Shaping a minibinder for a PepSY domain protein

How does a small protein cover an exposed patch of β-sheet where greasy side chains lie among charged groups and backbone atoms that would otherwise bond to water? That is the problem posed by this site on a PepSY domain-containing protein from Aliiroseovarius.

Target sequence: MRSTTFCCVTFLTAAPAYAEGRKFECTSVEDGSVIKLWQDAEGRHGHLDTPILSKDAQVLHGLHDKNDDLAAETFLVVDDDTVLTFTIDFKKLTYDMNAKGVINDIDHGTCVELTG

The 94-residue starting binder: SKVLVAALYIDENGNVVVKEVEYTKDMDLQELYKGANPYTTEEEVERVKKEAEKIVKEYESKGYDVLPMYQILEDDDGDYGTDITLFLILPKSQ

This is the structural model for those sequences.
Amino acid sequence: MRSTTFCCVTFLTAAPAYAEGRKFECTSVEDGSVIKLWQDAEGRHGHLDTPILSKDAQVLHGLHDKNDDLAAETFLVVDDDTVLTFTIDFKKLTYDMNAKGVINDIDHGTCVELTG
Amino acid sequence: SKVLVAALYIDENGNVVVKEVEYTKDMDLQELYKGANPYTTEEEVERVKKEAEKIVKEYESKGYDVLPMYQILEDDDGDYGTDITLFLILPKSQ
Repeated sequence: MRSTTFCCVTFLTAAPAYAEGRKFECTSVEDGSVIKLWQDAEGRHGHLDTPILSKDAQVLHGLHDKNDDLAAETFLVVDDDTVLTFTIDFKKLTYDMNAKGVINDIDHGTCVELTG
Repeated sequence: SKVLVAALYIDENGNVVVKEVEYTKDMDLQELYKGANPYTTEEEVERVKKEAEKIVKEYESKGYDVLPMYQILEDDDGDYGTDITLFLILPKSQ
């Protein structure tokens, strides 16, 4: 008797957990809004999550310093005719968000990197 | 509705490179910077910024909204990164 039913396979955890990536929680200095961001392990795809919206993002690595350390990273959302950039500065642990197009907005604040 | 990307950087020979492509959801934007010199002089940074300003004005005159993204690193040795990305957004009809 060798049939283990693959019913347990249907409870396989969601794909993202197998590709560990960085996670961030940022807080707007303007209104205290919390923005949650995560990326895949390759650092190419991610997600930006706020109280009112949830969007997939492309992750762009910023310039590296002379020691080849990543100094900044941008979560890019292009949705219809609006471009949104959410840039995390790893030296200052701050972010700047800019949206332009149909929606125009600017925001900034502080970030922490979450472990795990 | 149309989004273009202009990637600007300094190559290994000290030349300003400009790549303009249409944005697509499947594109890997990091590939546009293949060949960028991670260490540049202050003069090279100024040249990239000046070229970016030219492109901004050109596209704004054509009715585009422009969202720049600057990736400039400074350190004590004066070495700088110079990657500039311009998102060029043509407002939709209607």

All structures and binding effects here come from a computer model, not from measurement. Each variant is compared with the parent, the best design so far. Target residues are always marked as such, and all others belong to the binder.

1. What does Y39R+D79Y do? Loop residue Y39 rests against target K66 and hydrogen-bonds to its backbone, while D79, on strand 4, has no lasting target contact. Prediction: the variant scores above the start and becomes the parent. Neither new residue holds a steady contact, but Y80 now meets target K66. The loop may settle differently, though neither change can be credited alone.

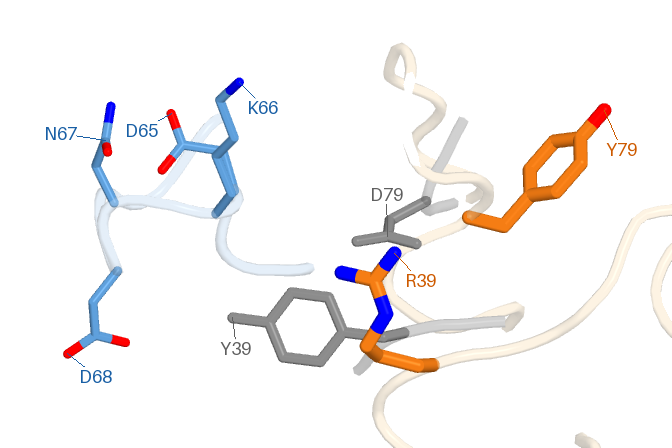
Y39R+D79Y near target D65, K66, N67 and D68, with old side chains gray, new ones orange and target residues blue. The close-ups each come from a single predicted structure, whose polar contacts are dashed; the text follows the consensus of the predictions, so the two can differ.

2. How does Q71Y+I89D fare? Q71, on strand 3, touches target L63, and I89, on strand 4, lies against target V83, K100 and G101. Prediction: the pair is a poorer predicted binder, and the parent stays. Y71 keeps target L63 and adds hydrogen bonding to target T74, but D89 has no stable partner. Losing the isoleucine's nonpolar contact plausibly outweighs the new bonding, although the changes are not tested separately.

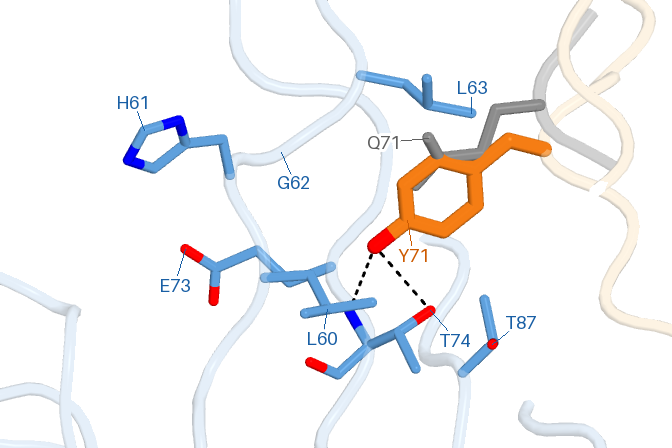
Q71Y beside target L60, L63 and T74.

3. What about M69L? From strand 3, the methionine reaches target L60, T74 and T85. Prediction: predicted binding is greatly reduced, so M69 remains. Leucine contacts target L60, L76 and T85 and forms a backbone hydrogen bond to target T74, but the whole binder shifts, parting V3 from target V83 and Q71 from target L63. This spot seems to suit a long, flexible side chain better than a branched one.

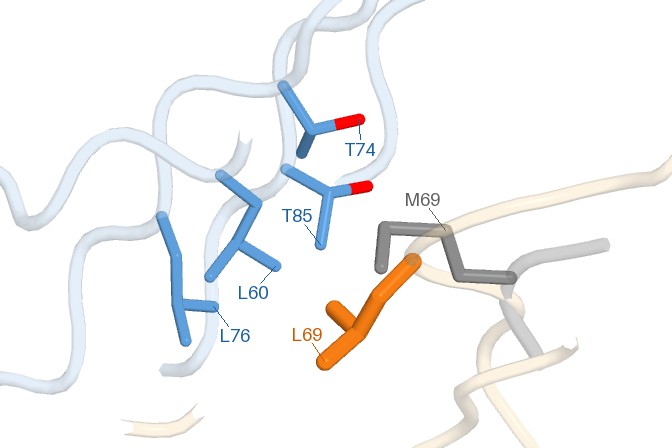
M69L among target L60, T74, L76 and T85.

4. Does D83Q matter? This strand 4 aspartate has no persistent contact with the target. Prediction: the change is computed to be favorable and is carried forward. Glutamine only grazes target G62, so contacts explain little. Removing a charge from the edge of the interface may lower the cost of shedding water.

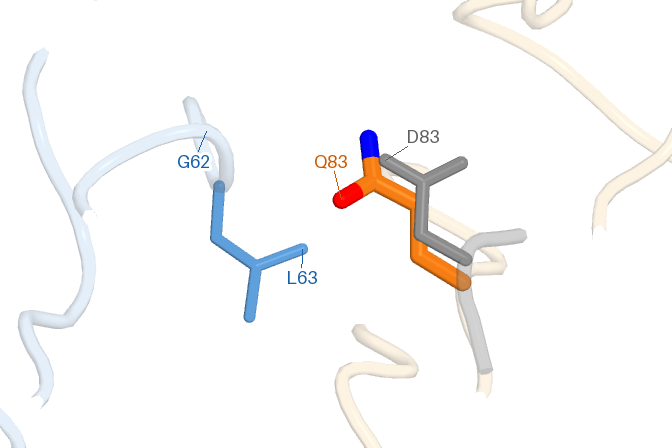
D83Q near target G62 and L63.

5. What happens with F87L? The phenylalanine, on strand 4, sits against target L76 and V83. Prediction: predicted binding is essentially unchanged, and the parent keeps F87. Leucine reaches the same target residues, suggesting that this patch needs nonpolar bulk but not necessarily an aromatic ring.

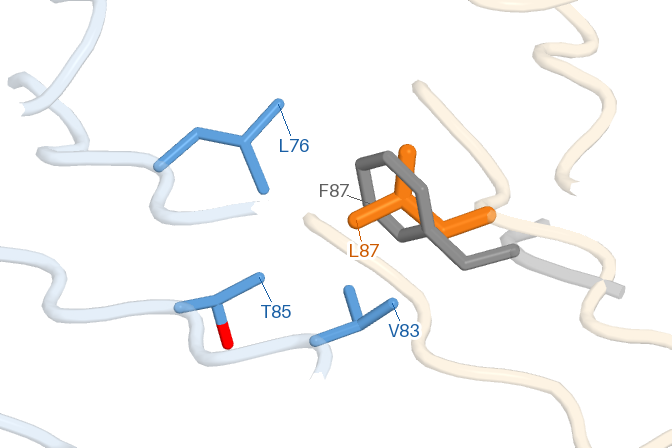
F87L facing target L76, V83 and T85.

6. What does shortening a side chain with Q30N do? In helix 1, Q30 hydrogen-bonds to the backbone of target H61. Prediction: this is a better predicted binder and the new parent. Asparagine bonds to the backbone of target V59 as well as H61 and nestles against target L60 and H61, while Y33 also meets target L60. The shorter amide probably fits the spacing of this strand better, with less flexibility to lose.

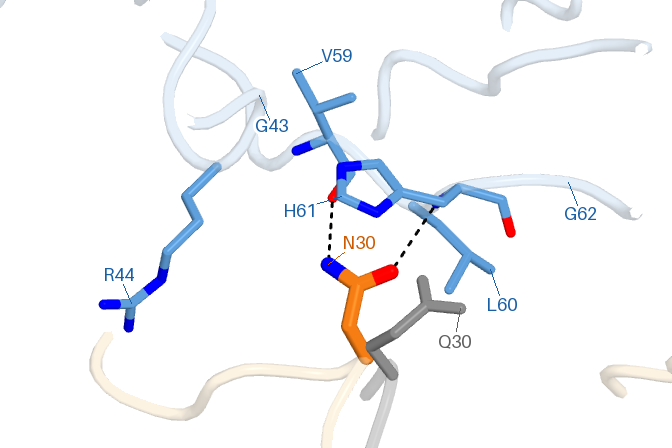
Q30N alongside target V59, L60 and H61.

7. How does Q83L compare? In the current parent, Q83 leans on target L63. Prediction: the variant scores level with the parent and is set aside. Leucine touches the same target residue, and small contacts elsewhere come and go. A greasier side chain apparently adds nothing over a neutral polar one here.

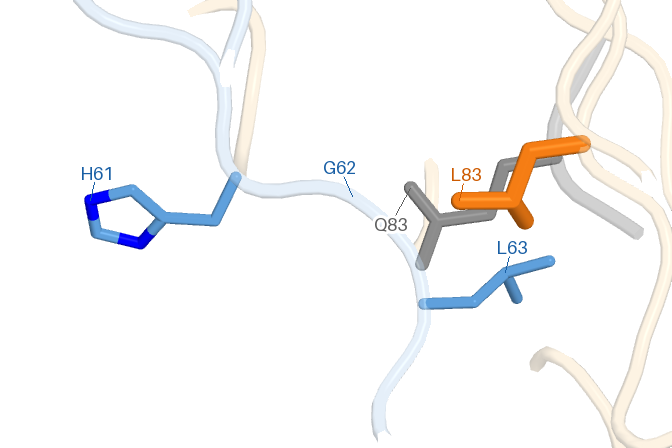
Q83L near target H61, G62 and L63.

8. What comes of D75Y? This strand 3 aspartate only brushes target K66. Prediction: predicted binding stays about the same, and D75 is retained. Tyrosine hydrogen-bonds to the backbone of target H64 and lies along target D65 and K66. Meanwhile M69 loses target L60 and Q83 loses target L63, so gains and losses may cancel.

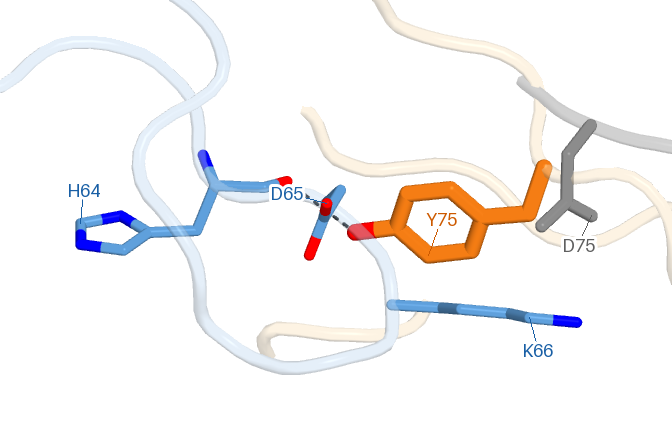
D75Y beside target H64, D65 and K66.

9. What is the effect of G81L+T82V? Both strand 4 residues make only marginal contact with target L63. Prediction: the pair scores below the parent and is dropped. L81 now presses on target L63, but Y33 and M69 both lose target L60. Added bulk may nudge the binder off that neighboring patch, though this variant cannot tell the changes apart.

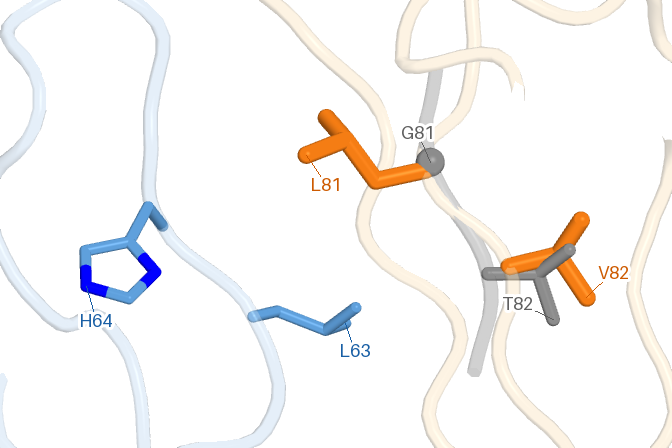
G81L+T82V near target L63 and H64.

10. And I72F? The isoleucine, on strand 3, is just within reach of target L63. Prediction: the change is computed to be neutral and is not kept. Phenylalanine also only skims target L63, so its larger surface probably goes unused, despite small contact gains at L73 and Q83.

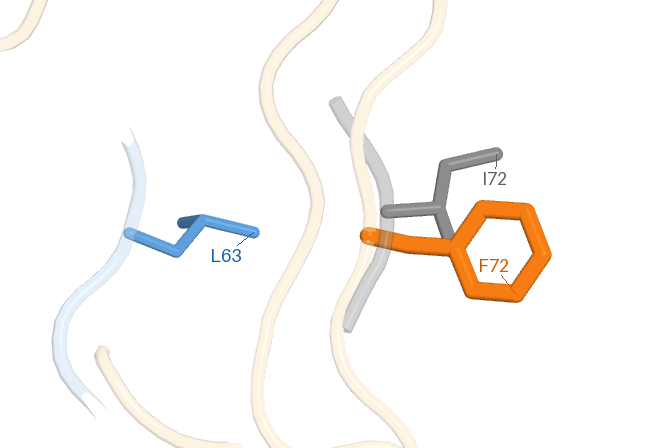
I72F with target L63.

11. What follows from D28V? In the loop before helix 1, D28 forms a salt bridge with target R44. Prediction: the change is predicted to impair binding, so D28 stays. Valine hardly reaches the arginine, and N30 loses its hydrogen bond to target V59. The charge pair likely both attracts the target and helps position the helix.

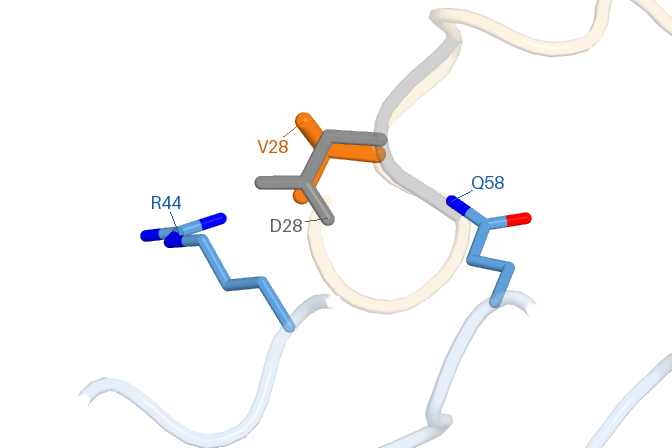
D28V near target R44 and Q58.

12. Where does K25Y land? This loop lysine has only glancing contact with target Q58 and V78. Prediction: it scores about even with the parent, which stands. Tyrosine settles against target H45 and Q58 and adds a backbone hydrogen bond to the latter. The contacts do not explain why this brings no gain.

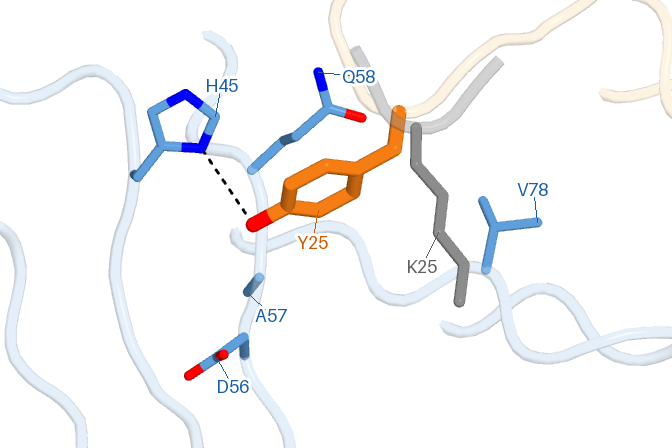
K25Y beside target H45, Q58 and V78.

13. How does Y23R perform? On strand 2, Y23 hydrogen-bonds to target Q58 and rests on target V78. Prediction: predicted binding is reduced, and the tyrosine is kept. Arginine preserves these contacts, although M69 loses target L60. A flexible, charged chain may simply cover a valine less well than a rigid ring does.

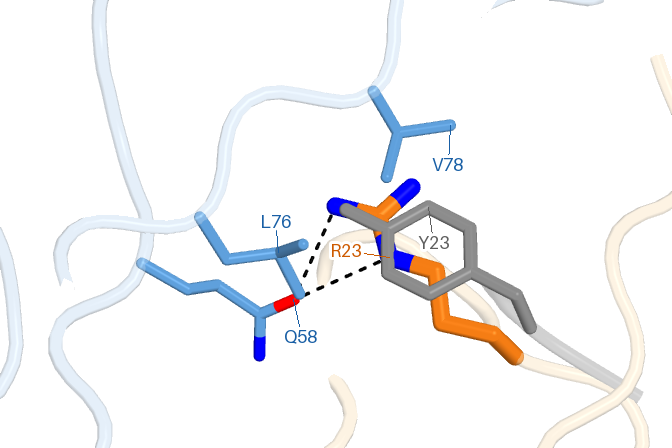
Y23R facing target Q58, L76 and V78.

14. What about S1N+L29T? The terminal serine hydrogen-bonds to the backbone of target D80 and touches target D81, while L29, in helix 1, lightly contacts target Q58, L60 and L76. Prediction: the pair is computed to be unfavorable and is left behind. T29 bonds to target Q58 and meets target L60, but N1 only grazes the target aspartates. Either the loosened terminus or the smaller, more polar helix residue could be responsible.

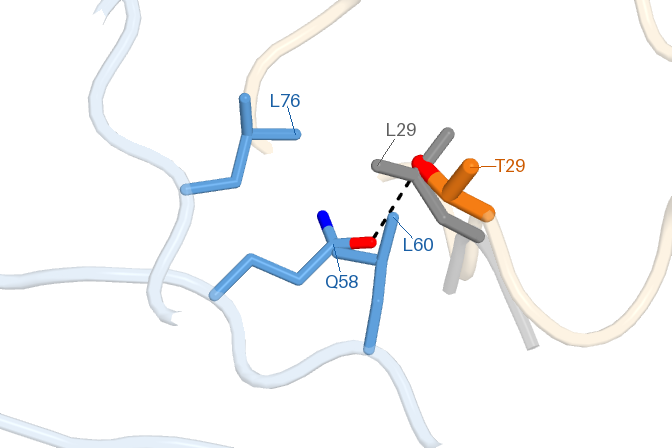
L29T among target Q58, L60 and L76.

15. Does V66L make a difference? The strand 3 valine scarcely contacts target K100. Prediction: the variant is a poorer predicted binder, so V66 remains. Leucine is just as peripheral, while Y23 loses its bond to target Q58 and Y33 leaves target L60. The effect is probably indirect, since β-branched valine generally supports a strand better than leucine does.

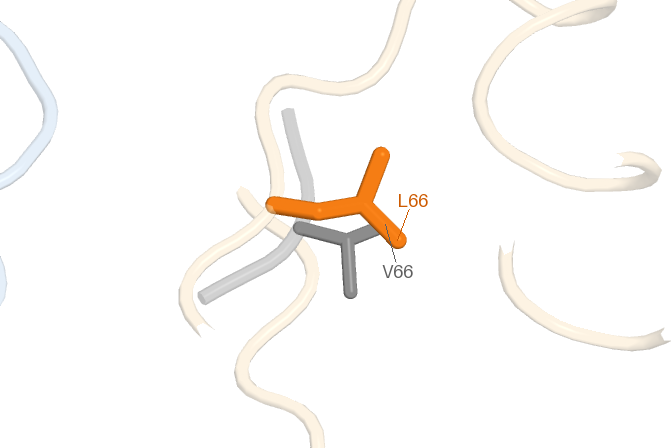
V66L, with no target residue close enough to be drawn.

16. What does T82V do on its own? The strand 4 threonine makes only faint contact with target L63. Prediction: predicted binding is improved, and the variant becomes the parent. Valine's contact is equally faint, but D75 gains a salt bridge with target K66 and Q83 bonds to the backbone of target H61. Valine may steady the strand by keeping the branched shape without the hydroxyl. This also points to G81L as the likely liability in variant 9.

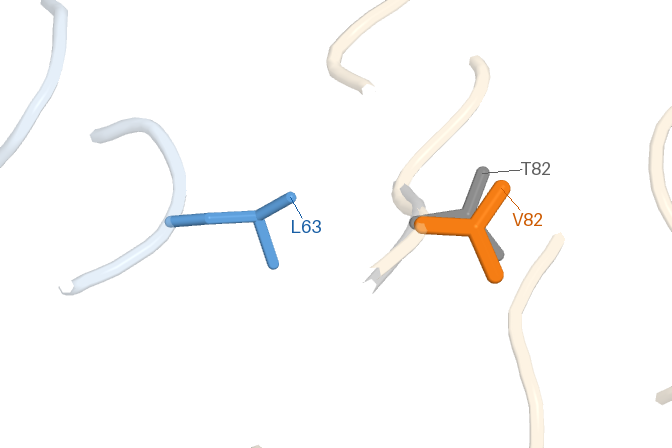
T82V with target L63.

17. How does Q83T turn out? Q83 now lies against target L63 and hydrogen-bonds to the backbone of target H61. Prediction: the variant scores about the same as the parent, and Q83 stays. Threonine gives up the bond and only brushes target L63. With glutamine, leucine and threonine all comparable, the earlier gain here probably comes from removing aspartate.

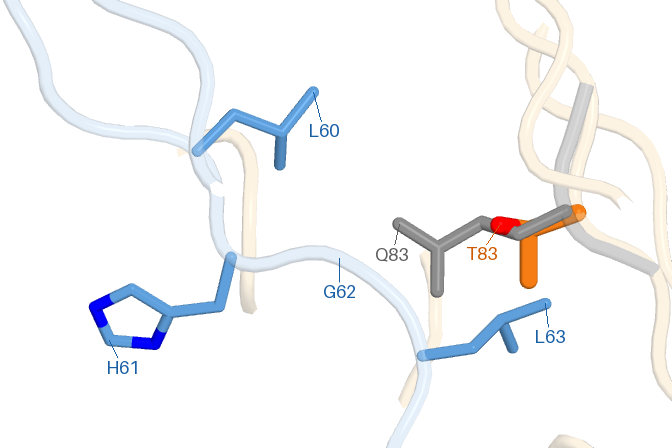
Q83T near target H61, G62 and L63.

The best design is variant 16, which carries Q30N+Y39R+D79Y+T82V+D83Q. It is a far better predicted binder than the start, and its interface is modelled with confidence.

Final sequence: SKVLVAALYIDENGNVVVKEVEYTKDMDLNELYKGANPRTTEEEVERVKKEAEKIVKEYESKGYDVLPMYQILEDDDGYYGVQITLFLILPKSQ

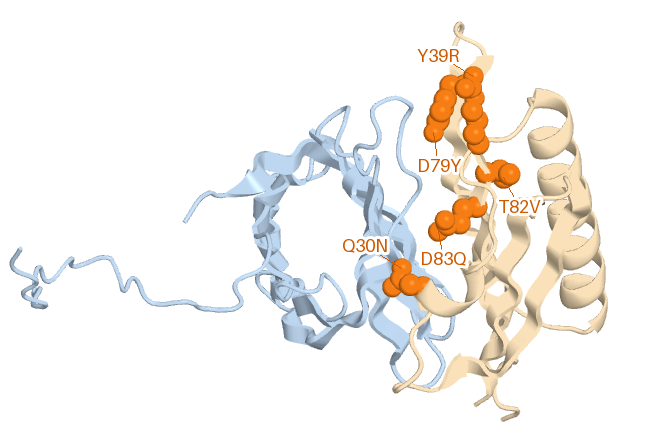
The final complex, with the target pale blue, the binder pale orange and side chains that differ from the start as orange spheres.

So what does this target want? The predictions favor a nonpolar center on binder strands 3 and 4. M69 covers target L60, T74 and T85, while L67, F87 and I89 gather around target V83. Position 69 strongly prefers methionine to leucine, whereas position 87 accepts either leucine or phenylalanine.

Around that center, they favor well-placed polar groups: an aspartate at 28 for target R44, a short amide at 30 for the backbone of target V59 and H61, and a tyrosine at 23 for target Q58 and V78. In the final model, D75 and D77 pair with target K66, and Y79 now lies along the same target loop, bonding to the backbone of target H64. At the margins, valines at 66 and 82 and an uncharged residue at 83 are preferred.

The changes to avoid are leucine at 69 or 66, arginine at 23 and loss of the salt bridge at 28. Less certainly, since they appear only in pairs, the same goes for a charge at 89, bulk at 81 and S1N+L29T. Extra tyrosine contacts at 25 or 75 leave predicted binding unchanged, so touching more of this target is not enough in itself.